The target is an Rrf2 family transcriptional regulator from Sporomusaceae: MHFTQATDYAFRIVLHLAAKPPGTIVSGQEIAKQEQVPVQFLRKVMRFLNRAGLVRSHRGVEGGFVLNRQPEGISLLQVIEAMEGPVELSRCLVSADGCKIGCSRVCPVHEALQGVQATLLDSLHGIEFASLAARRREFQKNERQEGES

The starting design is a 74-residue minibinder: HLTPAERARLERERAAVKQAMDENVDRYHEVEREYRRTGSEALRREAEEIERYMDELDRRKQAIGRILDAHDAQ

This is the structural model for those sequences.
Amino acid sequence: MHFTQATDYAFRIVLHLAAKPPGTIVSGQEIAKQEQVPVQFLRKVMRFLNRAGLVRSHRGVEGGFVLNRQPEGISLLQVIEAMEGPVELSRCLVSADGCKIGCSRVCPVHEALQGVQATLLDSLHGIEFASLAARRREFQKNERQEGES
Amino acid sequence: HLTPAERARLERERAAVKQAMDENVDRYHEVEREYRRTGSEALRREAEEIERYMDELDRRKQAIGRILDAHDAQ
């Protein structure tokens, strides 16, 4: 399973916004500079995040982007699905008919893959950007203490 | 200065641009998913075409927004 480059940028962007005080509007230029995201990627990512209801844009001189939900309400899964659509482990999980390789109506491989996918989705859903922002602050604190000279 | 009729037309166009963007984002995800499964160059080009169209929609959305914001500020 591969996430696209745009999804990797989306994680950085959402984390950046989640680390700001609630309601903070951040310009696209500032986000692109701080997170080293090319401006064209930033536009694409914000388009998808806005459509998914995760960010909101503001126009004008004081314009920019703001989270449309609290960081506690934004999961890794939501960002992945905003950028890539529904997560699917195999082709047999895509079809309502199940396996297309001549399996019976009950396939133990299909059943096992459904279980693995449910566990994966639950894990991704359980990781919220509020927790990731807090963890980033811990890493930054530890780096300053270790690099003091 | 915008007339009420001109403002109403711009609001309708803004709504139409929003609807078109929603539809094209959905189509883009479908095309990208199929491209990742198949490696088809035709699907890659289709995804790029959809992206170019979404860029046009973004530009039009911003242009409408600038006109409406300028009118409201007066």

The site on the target includes a positively charged helical stretch, where R43, K44, R47 and R51 surround the aromatic F48. It also takes in R59, on a loop, and a region bearing the acidic E84 and E88. The binder meets this surface with two helices.

All structures and binding effects here are computed, not measured. Each step makes one or two swaps in the reference, meaning the best design so far.

## Step 1: D22W

Binder D22, on helix 1, forms a salt bridge with target R51. The predicted outcome of swapping it for tryptophan is a loss of affinity. The variant has no reliable pose, so we can only infer that the lost charge or the bulky ring is responsible.

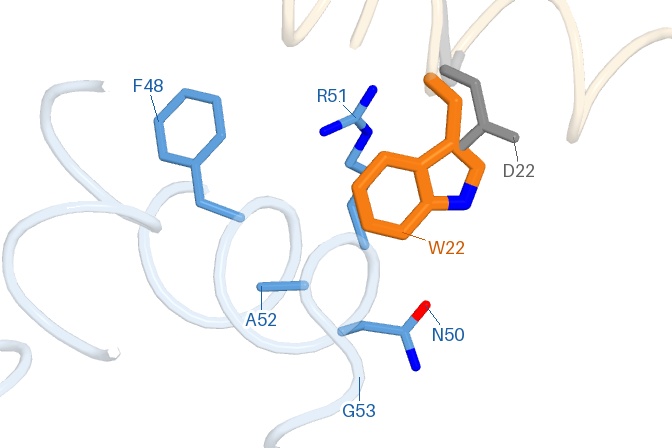
D22W laid onto the earlier pose near target F48, N50 and R51, with the old side chain gray, the new one orange and target residues blue. Here and below, any dashes link polar atoms that lie close in one sampled model; some don't hold up in repeat predictions, and the text doesn't count them.

## Step 2: E51Q

On helix 2, binder E51 lies against target K44 and pairs with its charge. As a variant of the reference, E51Q is predicted to be a weaker binder. Its placement is uncertain, but glutamine is a neutral near-copy of glutamate, which suggests that the charge matters.

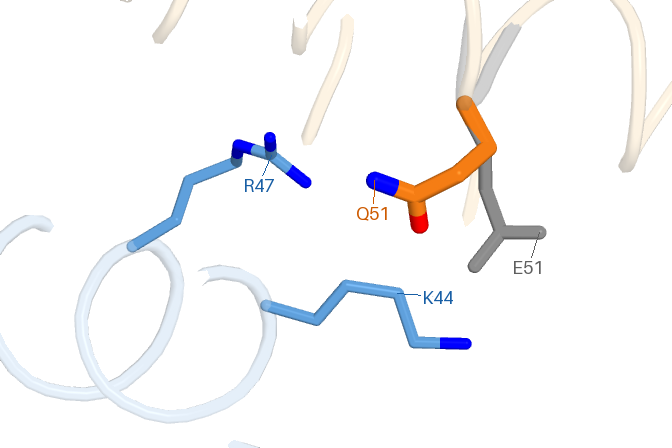
E51Q overlaid on the earlier pose, beside target K44 and R47.

## Step 3: D26Q/M54Y

Binder D26 makes a salt bridge to target R51, while binder M54 rests on target R47 and F48. Carrying D26Q/M54Y, the binder is impaired in modelled binding relative to the reference. No dependable pose emerges. Either neutralizing the acid or fitting a rigid ring into methionine's space could be the cause.

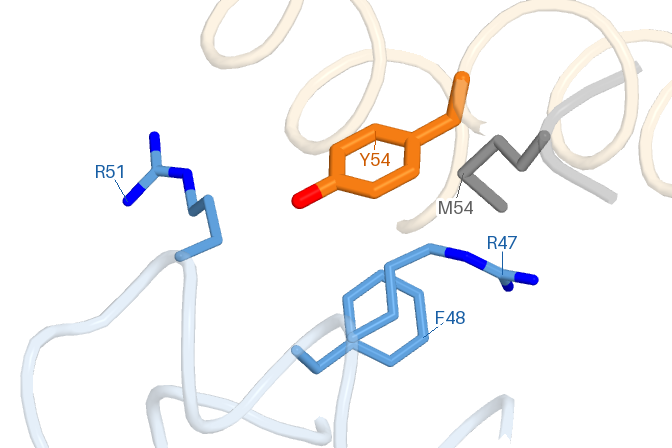
M54Y with target R47, F48 and R51.

## Step 4: M54I

This time binder M54, in contact with target R47 and F48, changes alone. If you make M54I, predicted binding goes down. The new contacts cannot be assigned with confidence. Isoleucine is still hydrophobic, but it is shorter and branched, so it may lack methionine's flexible reach.

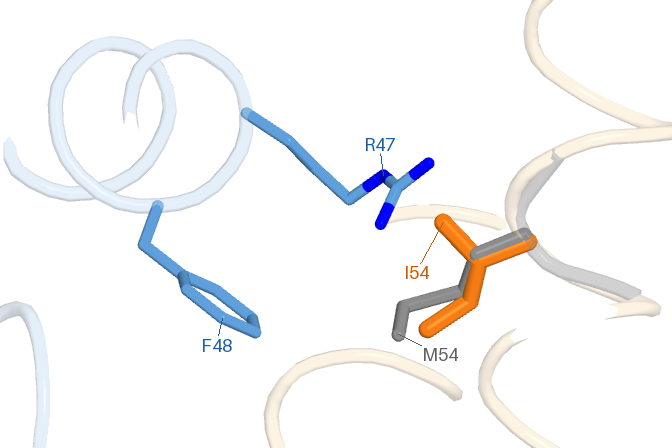
M54I placed on the earlier pose, next to target R47 and F48.

## Step 5: M21V/H29N

Binder M21 leans on target R47. Binder H29 nestles among target F48, M83, E84 and G85 and hydrogen bonds to the backbone of A82. For M21V/H29N, the prediction is a loss of affinity, so the starting design remains the reference. There is no trustworthy pose to inspect. Both replacements are smaller and may leave gaps, though their effects cannot be separated.

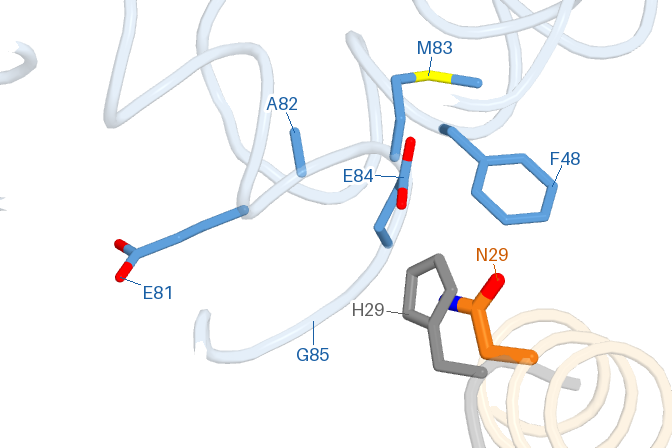
H29N among target F48 and residues E81 to G85.

## Step 6: E32R

Binder E32 sits on helix 1 with no consistent target contact. The E32R variant is predicted to be a far stronger binder, and it becomes the reference.

R32 forms a salt bridge with target E84, which loses its bridge to binder R36. Nearby, binder R33 and R37 pick up target V94 and R91 respectively, while binder H29 lets go of target M83. Replacing an acid with a base near an acidic patch probably turns repulsion into attraction.

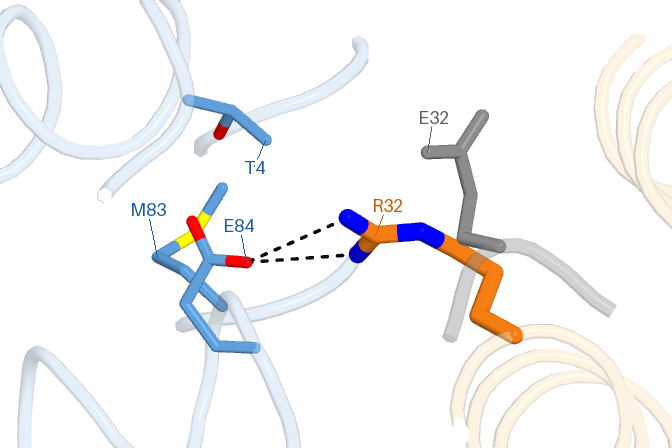
E32R with target T4, M83 and E84.

## Step 7: R14L/E51D

Binder R14 lies close to another positive charge, target R59, and binder E51 pairs with target K44. Carrying R14L/E51D, the binder is greatly improved in predicted binding, and both swaps join the reference.

L14 only grazes target R59, while D51 bridges to both K44 and R47 on the target. Relief of repulsion and a better placed acid could each contribute. Elsewhere, binder R33 gains a bridge to target E88, binder D22 loses its bridge to target R51, and binder R7 comes near target R59.

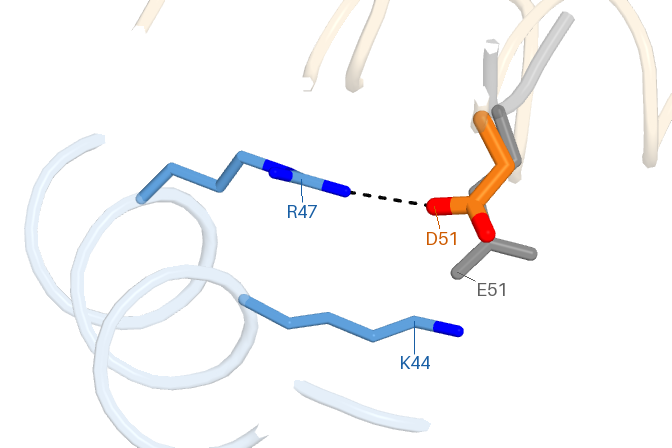
E51D with target K44 and R47.

## Step 8: R36F/D69W

Binder R36 hydrogen bonds to the backbone of target E84. Binder D69 pairs with target R59 and bonds to the backbone of G60. If you make R36F/D69W, computed binding drops sharply.

F36 touches target R91, with a backbone hydrogen bond too, and W69 lies against target R59. Aromatic packing seems a poor substitute for the polar contacts at one or both positions.

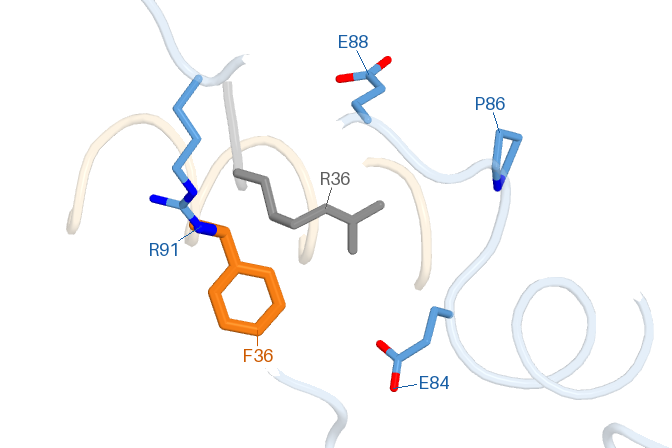
R36F with target E84, P86, E88 and R91.

## Step 9: R37K/D55G

Binder R37 contacts target R91 and V94 and forms a salt bridge with D97, while binder D55 pairs with target R47. The predicted outcome of R37K/D55G is a large loss of affinity.

K37 keeps the other contacts but misses target D97, and G55 hardly reaches target R47. The lost salt bridges are a likely cause, and glycine may also loosen helix 2.

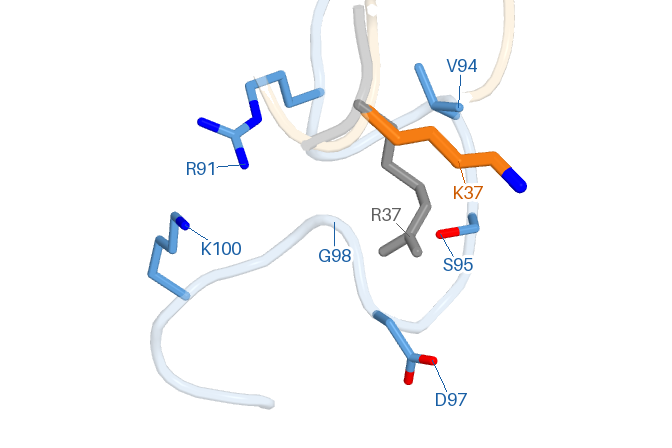
R37K near target R91, V94 and D97.

## Step 10: D26K/D58N

Binder D26 and D58 form salt bridges with target R51 and R47 respectively. As a variant of the reference, D26K/D58N is expected to be a much weaker binder. It cannot be positioned reliably, but reversing one negative charge and erasing another plausibly spoils the match with this basic surface.

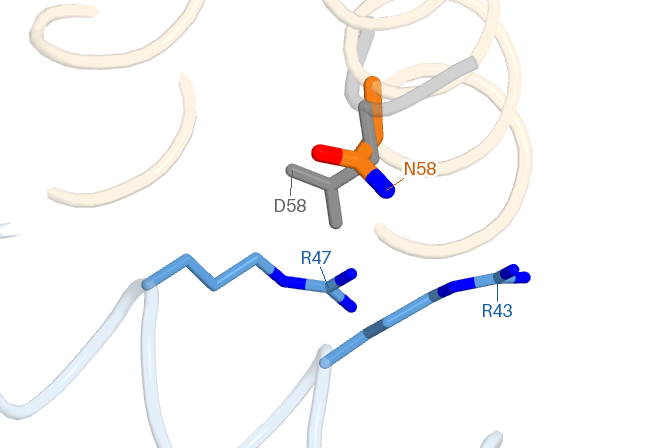
D58N superimposed on the earlier pose, with target R43 and R47.

## Step 11: D51E/M54L

Binder D51 bridges to target K44 and R47, and binder M54 rests on that same arginine. Carrying D51E/M54L, the binder is severely impaired in predicted binding.

E51 keeps target K44 but loses R47, which binder L54 still touches. Together with step 7, this hints that the shorter acid fits better, although neither step changes position 51 alone and leucine may share the blame.

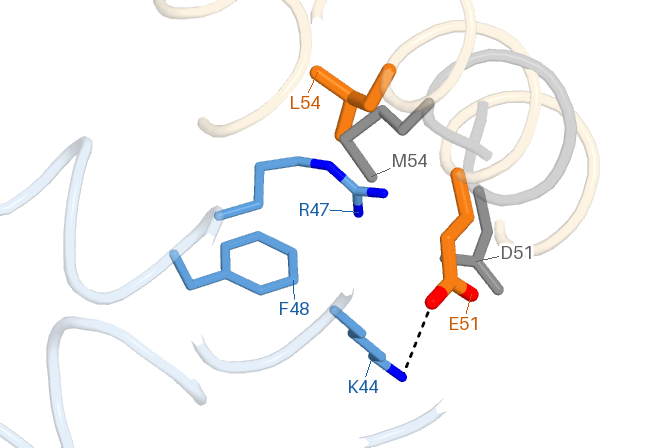
D51E/M54L with target K44, R47 and F48.

## Step 12: D26R

Binder D26, the salt bridge partner of target R51, now changes by itself. If you make D26R, modelled binding falls steeply. The new arginine sits close to target R51, so attraction probably gives way to repulsion. Binder D22 regains its bridge to that residue, apparently without making up the difference.

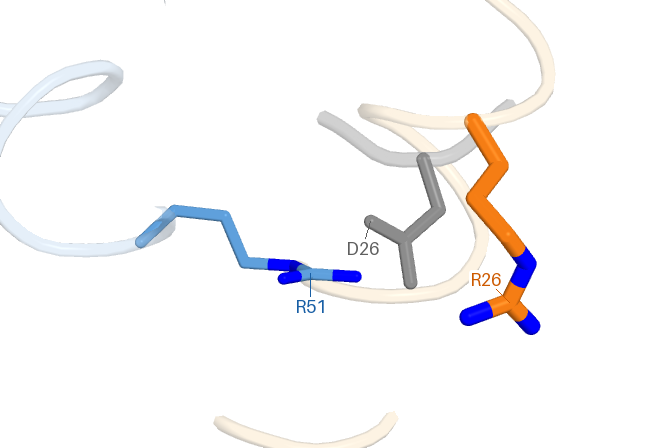
D26R beside target R51.

## Step 13: R7Y/M21E

Binder R7 sits near the like charge of target R59, and binder M21 lies against target R47. For R7Y/M21E, the prediction is a gain of affinity, and this variant becomes the reference.

Y7 hydrogen bonds to target R59, E21 keeps the contact with target R47, and binder D58 adds a bridge to target R43. Tyrosine may help by replacing a repulsion with a bond. Glutamate may suit the positive surroundings, even though it forms no salt bridge here.

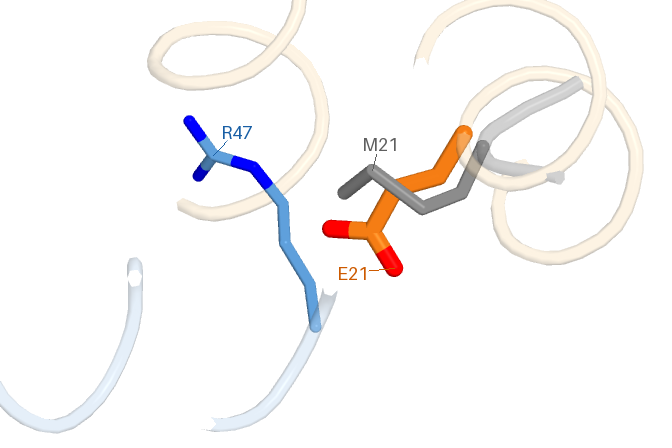
M21E beside target R47.

## Step 14: D26V/D51P

Binder D26 pairs with target R51, and binder D51 with target K44 and R47. The D26V/D51P variant is predicted to bind much more weakly than the reference.

V26 merely brushes target R51, and P51 makes no lasting contact. Losing the acids could account for this, and proline, which lacks a backbone amide hydrogen, may also distort helix 2.

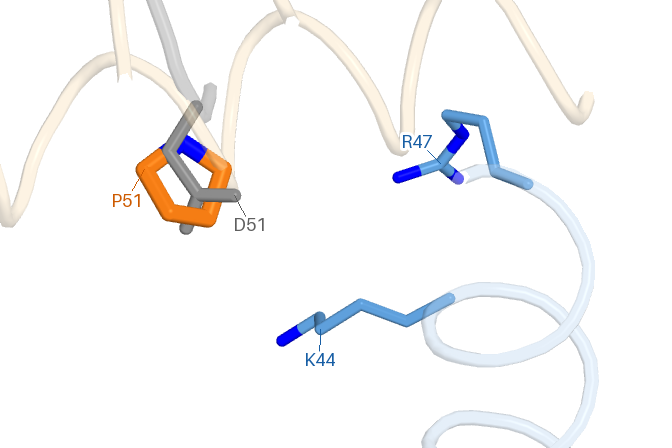
D51P with target K44 and R47.

## Step 15: Y7F/R32G

Binder Y7 hydrogen bonds to target R59, while binder R32 pairs with target E84. With Y7F/R32G, the binder's computed binding is greatly impaired.

Neither new residue holds a steady contact. Phenylalanine lacks tyrosine's hydroxyl, and glycine has no charge and is a poor helix former, so either swap could be costly.

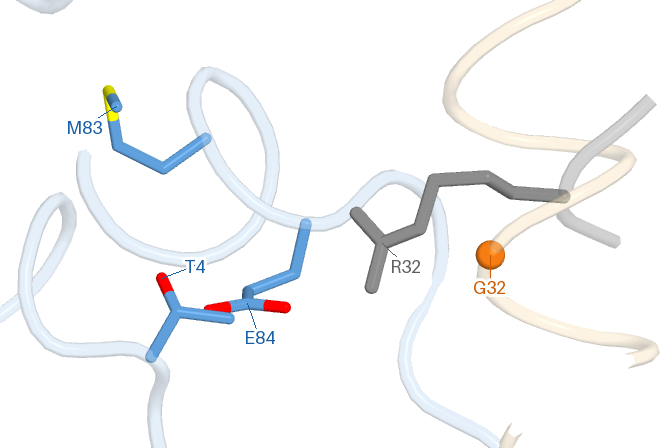
R32G with target T4, M83 and E84.

## Step 16: V25Y

Binder V25 tucks against target F48 and R51. If you make V25Y, predicted binding goes down a long way.

Y25 still touches target F48 and adds a hydrogen bond to the backbone of A82, but it leaves target R51. Binder E21 and M54 also stop packing against target R47. The large ring seems to disturb a fit that suits the compact valine.

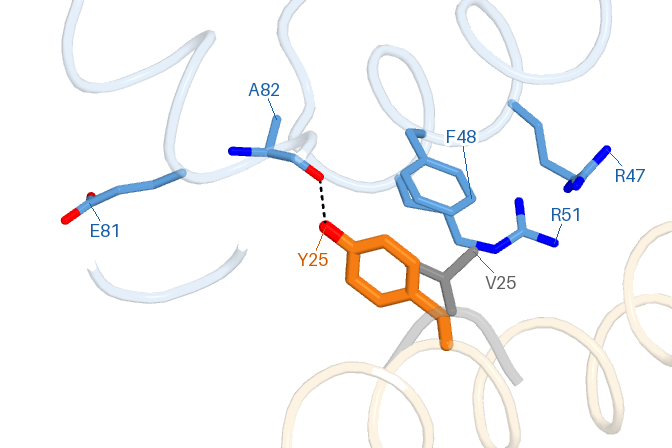
V25Y among target R47, F48, R51, E81 and A82.

## Step 17: Y7W/M54Q

Binder Y7 bonds to target R59, and binder M54 rests on target R47. The predicted outcome of Y7W/M54Q is a large loss of affinity.

W7 finds no stable partner. Q54 still touches target R47, but binder D51 and D55 lose their salt bridges to it. A disrupted network around that arginine may explain the drop, along with the missing tyrosine bond.

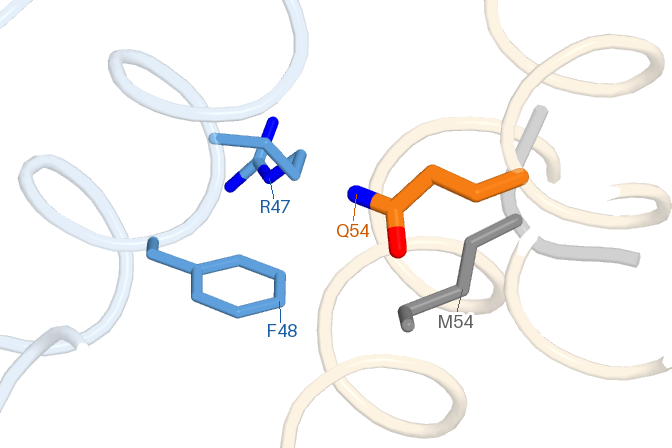
M54Q with target R47 and F48.

## What this target wants

The best design is the reference from step 13. It carries R7Y/R14L/M21E/E32R/E51D and is predicted to bind far better than the start, with a confidently modelled interface.

Its sequence is: HLTPAEYARLERELAAVKQAEDENVDRYHEVRREYRRTGSEALRREAEEIDRYMDELDRRKQAIGRILDAHDAQ

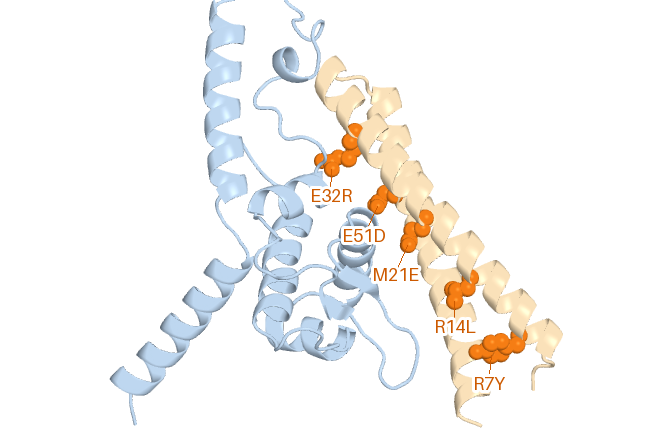
The final complex, with the target pale blue, the binder pale orange and side chains that differ from the start as orange spheres.

Above all, the predictions favor matching charge patch by patch. Facing the target's basic helix, the binder does best with acids: D26 for target R51, D51 and D55 for target K44 and R47, and D58 for target R43. Facing target E84 and E88, it does best with arginines at 32, 33 and 36. E32R is the only improvement traced to a single swap. Around target R59, the favored binder offers Y7, D69 and D72, with no arginine at 7 or 14.

In the middle, the predictions favor a close fit: compact V25, together with Y28 and H29, against target F48, and flexible M54 against target R47. Every variant replacing that methionine fares worse, though only isoleucine is tested alone.

The predictions argue against a positive charge at binder position 26, bulky rings at 22 or 25, and giving up established salt bridges. Glycine and proline in the helices also look risky, although each appears only alongside another swap.